Minibinder design against a DUF3368 domain-containing protein from Mucilaginibacter

The starting design is a helical minibinder of 89 residues that lays its first two helices across helices and loops of the target, a DUF3368 domain-containing protein from Mucilaginibacter.

Starting design: GLSPEEQQAKVQEVIDIADSFFETMMRNPNSTEEQREIAKRLAENLVDEIFAEYKARNPEDAEDFTDELIAAVTEEIKDEIDRKFREKQ

Target, possibly one domain of the full protein: MNNIVITEIQLAATFYRSGLLKYFNSDELAFHITDICYKHKILAINNDKLTAQKMVDAGLLKVVTLDESQMGEVDRLHHFYKPQFIVKTVTALVLAQQTGYKLLSQDDLLRETAAHDFKIRAINKGWLIEILVNEIRMMGETIDVDLVKQII

This is the structural model for those sequences.
């Protein structure tokens, strides 16, 4: 079971379009995004927005609303970490810390901080590709890893 | 630059983010003055951060989102937060 917190939709959308995710149902793999990160789509291209909606409809992307207590923690941590980490990023850290889920980010500073300050297992896209490819191969499926890495 | 429709769509996206965030907090019937201040502080930071990210990635559109416009959006959202907290009382 792979539960992965993300800070923005575009990387998850790229994994979806790569064809890696078709081997998994929502009980085996799910991306988790806070509602703030999900709605923070002002930078996203339309294709990524459409893909993210398809992932939500399929249960592969779960939009999580933080409660009042969690938002108080976001306020406290944002004050401590700004300007290095913005509000949306801090919501993802709070979600990952409280669930114990992995955090996926291409931001080295975010991954280092998550690991050091929060004991979050923080991974980059290359590591996630290796995890999923290994699981697909254990299912007996053939996959072109070089092609996937070019897409992602 | 953005068309007027594209500019308004971006402003509306920011407003929608702020509105959705505060709906959760405003459903709590026991919300305190501290929680109202937390909501207003986070709203101000969200607005500033969203527009800053957009302008950094789309410098050709930066003049469409002036500091005056951003401040006006922020104040509108903070006023709406205050209004909704008072209505719950």
């Amino acid at each position: 079971m792979n539960n992965i917190v993300i800070t923005e939709i575009q990387l998850a959308a790229t994994f979806y379009r790569s064809g890696l995710l078709k081997y998994f149902n929502s009980d085996e793999l799910a991306f988790h995004i806070t509602d703030i990160c999900y709605k923070h789509k002002i930078l996203a291209i339309n294709n990524d927005k459409l893909t993210a909606q398809k992932m939500v409809d399929a249960g592969l992307l779960k939009v999580v609303t933080l409660d009042e207590s969690q938002m108080g923690e976001v306020d406290r941590l944002h004050h401590f970490y700004k300007p290095q980490f913005i509000v949306k990023t801090v919501t993802a850290l709070v979600l990952a810390q409280q669930t114990g889920y992995k955090l996926l980010s291409q931001d080295d500073l975010l991954r280092e901080t998550a690991a050091h300050d929060f004991k979050i297992r923080a991974i980059n896209k290359g590591w996630l590709i290796e995890i999923l490819v290994n699981e697909i191969r254990m299912m007996g499926e053939t996959i072109d890893v070089d092609l996937v890495k070019q897409i992602i | 630059g953005l068309s007027p429709e594209e500019q308004q769509a971006k402003v509306q996206e920011v407003i929608d983010i702020a509105d959705s965030f505060f709906e959760t907090m405003m459903r709590n019937p026991n919300s305190t003055e501290e929680q109202r201040e937390i909501a207003k502080r986070l709203a101000e930071n969200l607005v500033d951060e969203i527009f800053a990210e957009y302008k950094a990635r789309n410098p050709e559109d930066a003049e469409d989102f002036t500091d005056e416009l951003i401040a006006a959006v922020t104040e509108e959202i903070k006023d709406e937060i205050d209004r909704k907290f008072r209505e719950k009382q």

At one end of the site, binder Asn28 and Gln35 hydrogen-bond to target Glu68. Helix 2 runs from there past target Asp75, His78 and Val87 to target Ile42 and Leu43. Every structure and binding effect described here is predicted by computation, not measured. Residues belong to the binder unless marked as the target's.

1. Thr24 to Val in helix 1, with Gln35 to Asn in helix 2, is expected to enhance affinity. Position 24 shifts from target Thr65 to target Asp67, while the shorter Asn35 keeps the hydrogen bond to target Glu68 and also rests against it. Leu46 gains contact with target Ile36. Either substitution could be responsible, and both enter the running best.

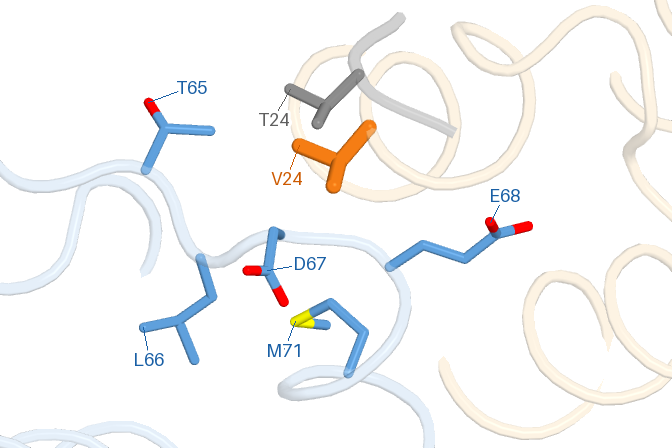
Thr24 to Val near target Thr65, Asp67 and Glu68, with the old side chain gray, the new one orange and target residues blue. Only one of the repeated predictions is pictured each time, with dashes for its possible hydrogen bonds; the text goes by what most predictions agree on, which may be fewer bonds.

2. Asn28 to Pro in the loop after helix 1, with Leu46 to Glu in helix 2, is far inferior by the score. Asn28 had bonded to target Glu68 and Leu46 had lain against target Ile36 and Val87; now the binder cannot be placed reliably. Losing the amide and pushing a charge against nonpolar side chains are both plausible causes. Neither substitution is kept.

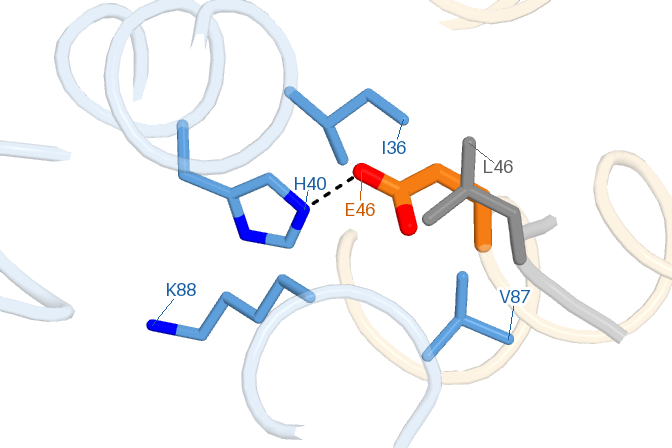
Leu46 to Glu among target Ile36, His40, Val87 and Lys88.

3. Ile50 to Val in helix 2 leaves predicted affinity about the same. The smaller side chain still reaches target His40 and Ile42, which suggests that the extra carbon is dispensable. Leu46 loses its target contacts and Ser31 its hydrogen bond to target Glu68, at no evident cost. The running best keeps Ile50.

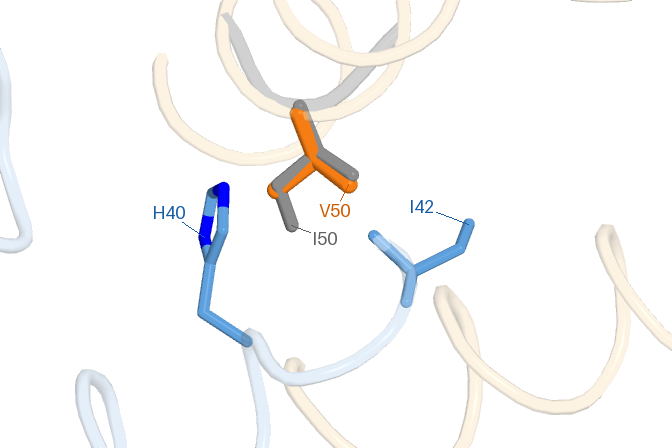
Ile50 to Val beside target His40 and Ile42.

4. Lys10 to Leu and Val24 to Gln, both in helix 1, are about level with the running best by the score. Leucine meets target Ile42 as lysine did, presumably standing in for its hydrocarbon stem, and position 24 trades target Asp67 for target Thr65. The pair is not carried forward.

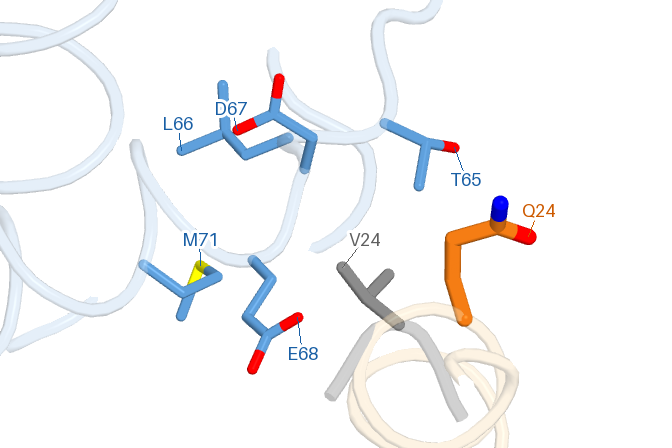
Val24 to Gln near target Thr65, Asp67 and Glu68.

5. Lys10 to Arg, with Leu69 to Tyr and Lys84 to Arg in helix 4, is expected to reduce affinity. Arg10 still meets target Ile42, and neither helix 4 position engages the target steadily before or after. Elsewhere, Ser31, Leu46 and Tyr54 lose hold of target Glu68, Ile36 and Leu43, respectively. The harm may therefore be indirect, and all three substitutions are dropped.

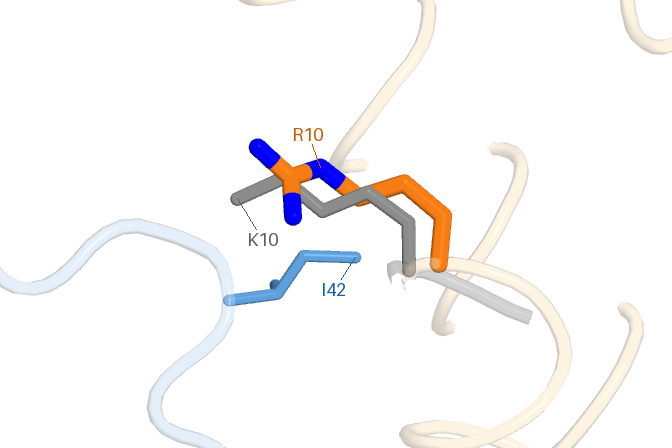
Lys10 to Arg beside target Ile42.

6. With Ile17 to Thr and Ser20 to Lys in helix 1, the design is inferior by the score. Thr17 stays against target Lys39 and bonds to its backbone, but gives up target His40. Lys20 replaces serine's hydrogen bond to target Lys39 with a salt bridge to target Asp35. Glu13 gains a bond to the backbone of target Ile42, while Ser31 loses its bond to target Glu68. The new polar links may not repay the lost packing, or the cost of putting Lys20 against the like-charged target Lys39. The running best stands.

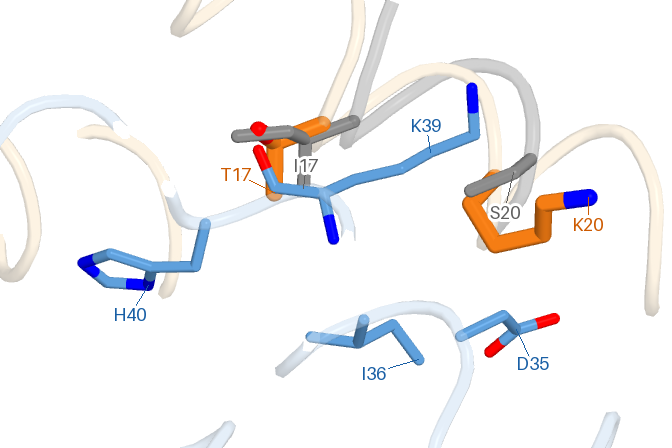
Ser20 to Lys and Ile17 to Thr near target Asp35, Lys39 and His40.

7. Arg27 to Glu at the end of helix 1, with Ile50 to Met, makes little difference to predicted affinity. Arg27 only grazed target Thr65, so glutamate forfeits little by making no lasting contact. Met50 holds target His40 but not target Ile42. Phe21 picks up target Thr91, and Asn35 no longer packs against target Glu68. Neither substitution is adopted.

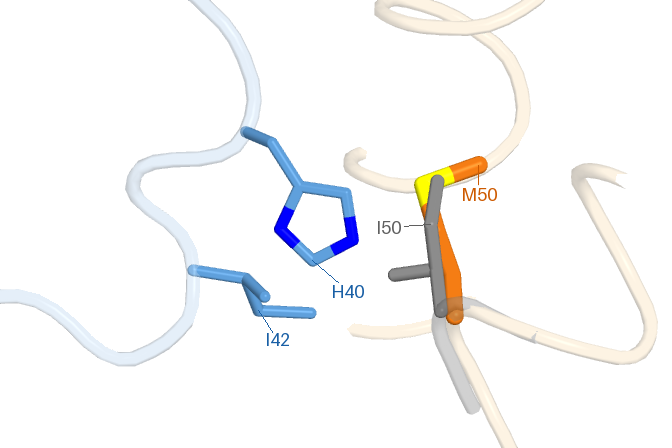
Ile50 to Met beside target His40 and Ile42.

8. Glu49 to Tyr in helix 2 is expected to reduce affinity sharply. Glutamate had hydrogen-bonded to target His78 and the backbone of target Val87 while lying against target Ile86. With tyrosine, no dependable binding arrangement emerges. A compact carboxylate can accept both bonds at once, which a bulky phenol probably cannot do here. Glu49 stays.

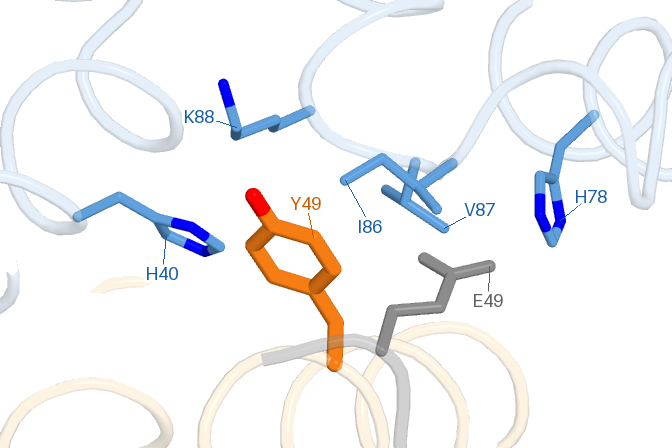
Glu49 to Tyr among target His78, Ile86 and Val87.

9. Ile17 to Ala, Arg27 to Glu and, in helix 2, Leu42 to Met are together inferior by the score. Ala17 keeps target Lys39 but loses target His40, and Met42 exchanges target Val87 for target Met71. Hydrogen bonds from Ser31 to target Glu68 and from Glu53 to target His40 also disappear. Since Glu27 is tolerated in step 7, poorer packing at 17 or 42 is the likelier cause. The set is discarded.

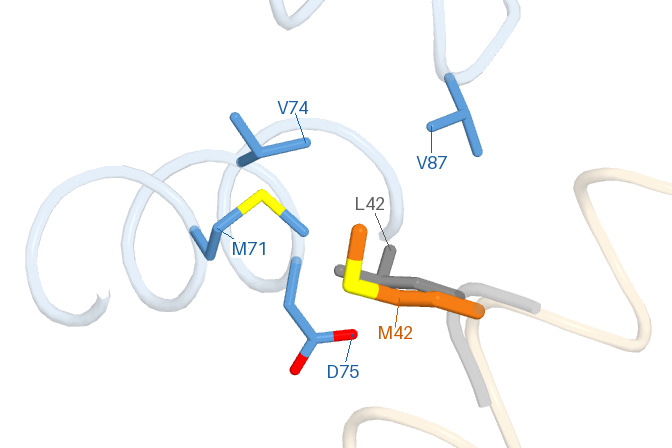
Leu42 to Met among target Met71, Val74, Asp75 and Val87.

10. Ala39 to Leu in helix 2 is superior by the score. Alanine made no stable contact, whereas leucine just brushes target Met71, and Arg27 now settles against target Thr65. Extra nonpolar bulk near the methionine may help, although so light a touch may not be the whole explanation. Leu39 joins the running best.

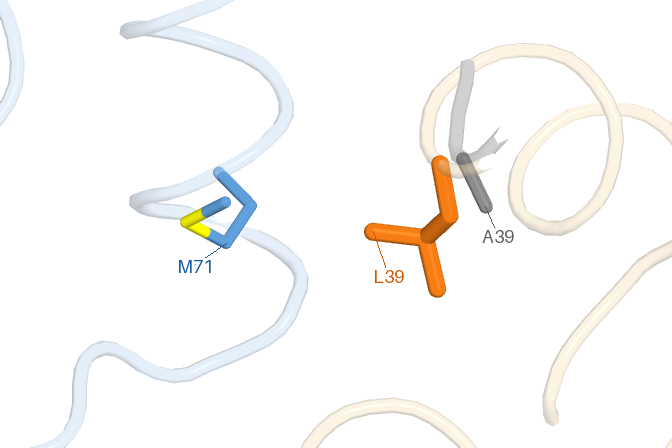
Ala39 to Leu beside target Met71.

11. Val24 to Asn with Asn28 to Ala is expected to reduce affinity greatly. Val24, which in the running best now lies against target Glu68 and Met71, gives way to a polar residue on target Thr65. Ala28 touches target Glu68, but its side chain cannot hydrogen-bond. Ser31 also loses its bond to that glutamate, and Ile38 leaves target Gly72. This end of the interface seems to loosen, and the pair is rejected.

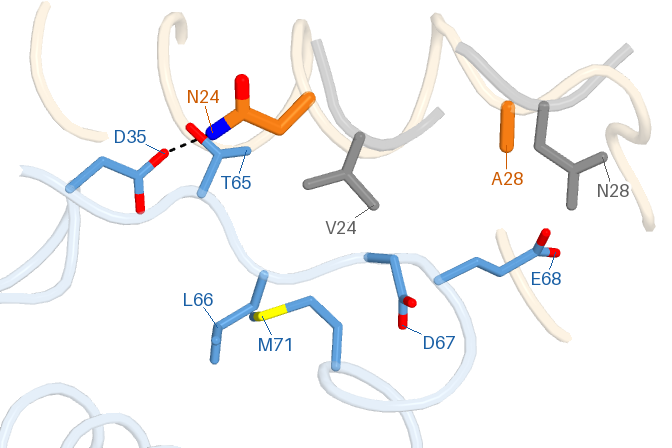
Val24 to Asn and Asn28 to Ala near target Thr65, Glu68 and Met71.

12. Asn28 to Leu, on its own, is inferior by the score. Leucine preserves contact with target Glu68 but not the hydrogen bond. Val24 and Ser31 lose their links to the same glutamate, and Ile38 again leaves target Gly72. Because leucine is close to asparagine in size, the amide appears to be what matters. Asn28 is retained.

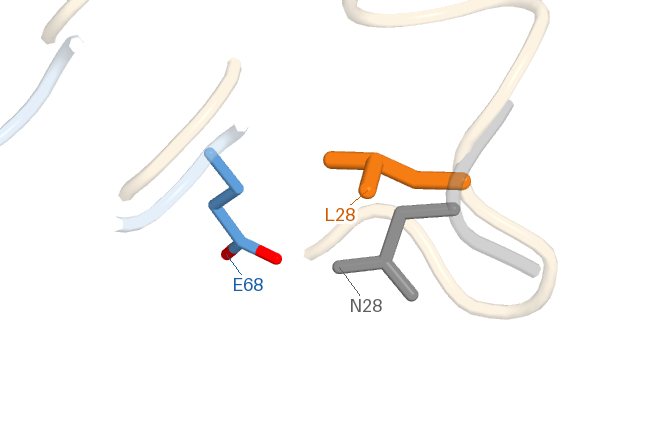
Asn28 to Leu beside target Glu68.

13. Ala9 to Glu, Phe21 to Leu and Met25 to Ala, all in helix 1, are expected to enhance affinity. Leu21 only skims target Ile36 and Met71, where phenylalanine had packed, and Ala25 gives up a faint contact with target Glu68. Position 9 has no steady partner in either form. The contacts do not explain the gain, and no single substitution can be credited. All three pass into the running best.

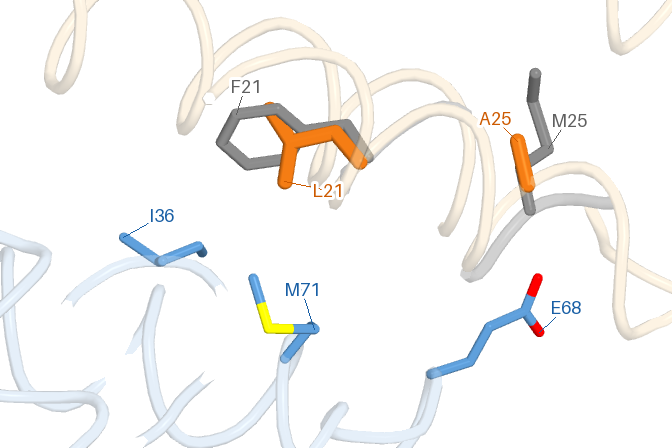
Phe21 to Leu and Met25 to Ala near target Ile36, Glu68 and Met71.

14. Asn45 to Leu in helix 2, with Ile77 to Glu in helix 4, proves far inferior by the score. Leu45 keeps target His78 and adds target Val87, while Ile38 loses target Gly72. Position 77 lies off the interface, where replacing a hydrophobic residue with a charge could unsettle the binder's own fold. Both substitutions are left behind.

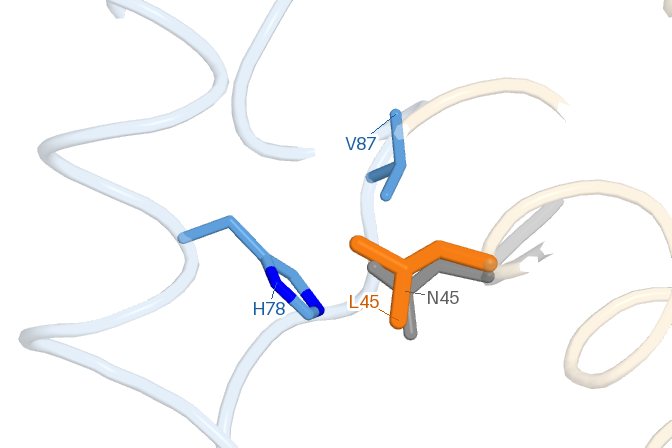
Asn45 to Leu beside target His78 and Val87.

15. Asp16 to Glu and Val24 to Leu in helix 1, combined with Asn45 to Leu, are expected to reduce affinity. Position 16 remains in glancing contact with target Lys39. Leu24 adds target Asp67, and both Leu45 and Glu49 gain packing against target Val87, so lost contact does not account for the result. Leu45 is suspect because it also appears in step 14, but it is not tested alone. The running best is unchanged.

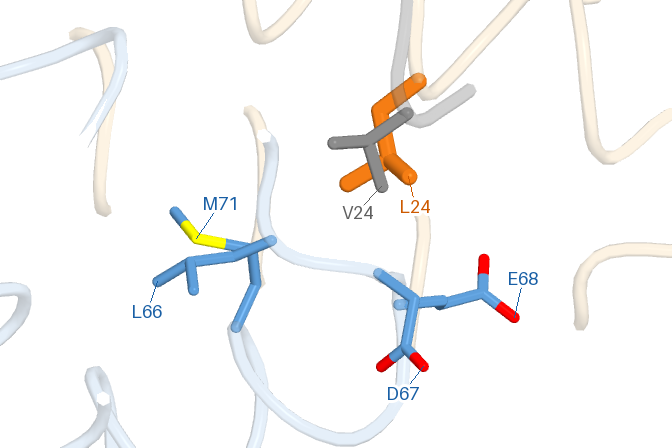
Val24 to Leu near target Asp67, Glu68 and Met71.

16. Thr66 to Ser in a loop and Val73 to Glu in helix 4 are roughly neutral by the score. Neither position holds the target before or after, which fits the outcome, although Leu39 now sits more firmly on target Met71. The substitutions are not taken up.

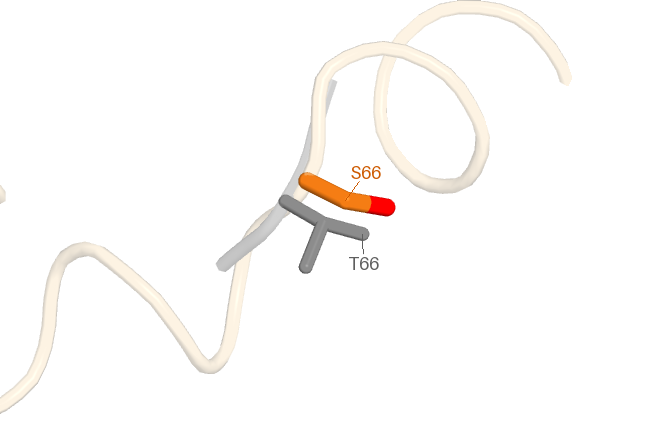
Thr66 to Ser, with no target residue near enough to be drawn.

17. Asn58 to His, in the loop after helix 2, is expected to leave affinity much as it is. Both side chains make only marginal contact with target Leu43, so this edge position probably contributes little. The running best keeps Asn58.

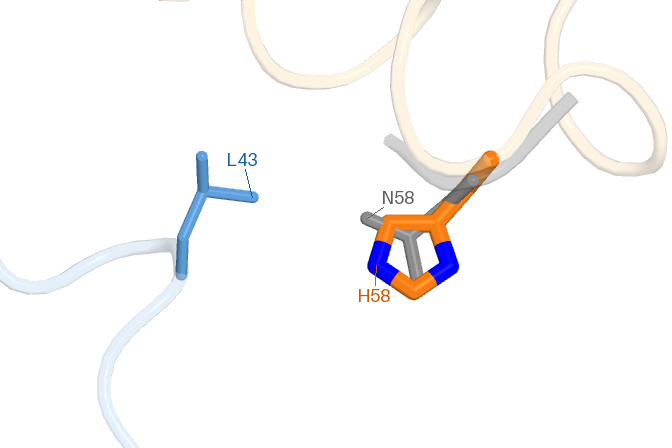
Asn58 to His beside target Leu43.

The overall best is the design from step 13, which carries Ala9 to Glu, Phe21 to Leu, Thr24 to Val, Met25 to Ala, Gln35 to Asn and Ala39 to Leu. It is far superior to the start by the score, and its interface is predicted with confidence.

Final design: GLSPEEQQEKVQEVIDIADSLFEVAMRNPNSTEENREILKRLAENLVDEIFAEYKARNPEDAEDFTDELIAAVTEEIKDEIDRKFREKQ

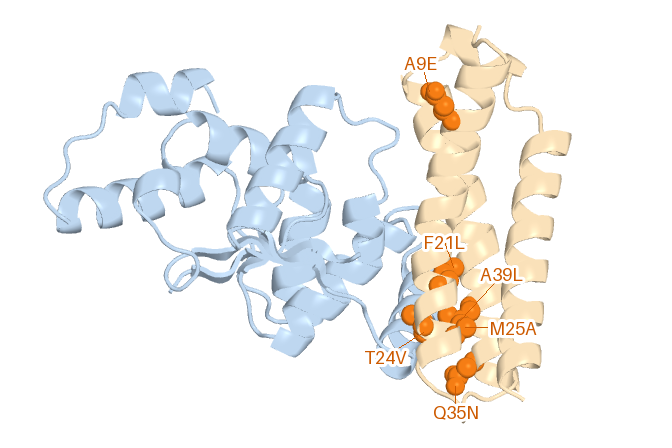
The whole final complex, with the target pale blue, the binder pale orange and side chains that differ from the start as orange spheres.

The predictions favor a binder with two polar anchors, each supported by a single-substitution step. One is a carboxylate at 49, bridging target His78 and the backbone of target Val87. The other is an amide at 28, bonded to target Glu68 alongside Ser31 and Asn35. Arg41 adds a salt bridge to target Asp75 and Glu53 a hydrogen bond to target His40, though neither is varied.

Around these anchors, the favored side chains are mostly mid-sized and nonpolar: Ile17 against target Lys39 and His40, Val24 and Leu39 near target Met71, and Leu42 and Leu46 on target Val87. Of these, only Leu39 is tested in isolation. Positions 50 and 58 tolerate the replacements tried. The predictions argue against tyrosine at 49 and against removing the hydrogen bond at 28. Less certainly, because the changes come in combination, they disfavor a charge at 46 or 77, a smaller residue at 17 and leucine at 45. Added contacts alone are no assurance of higher predicted affinity.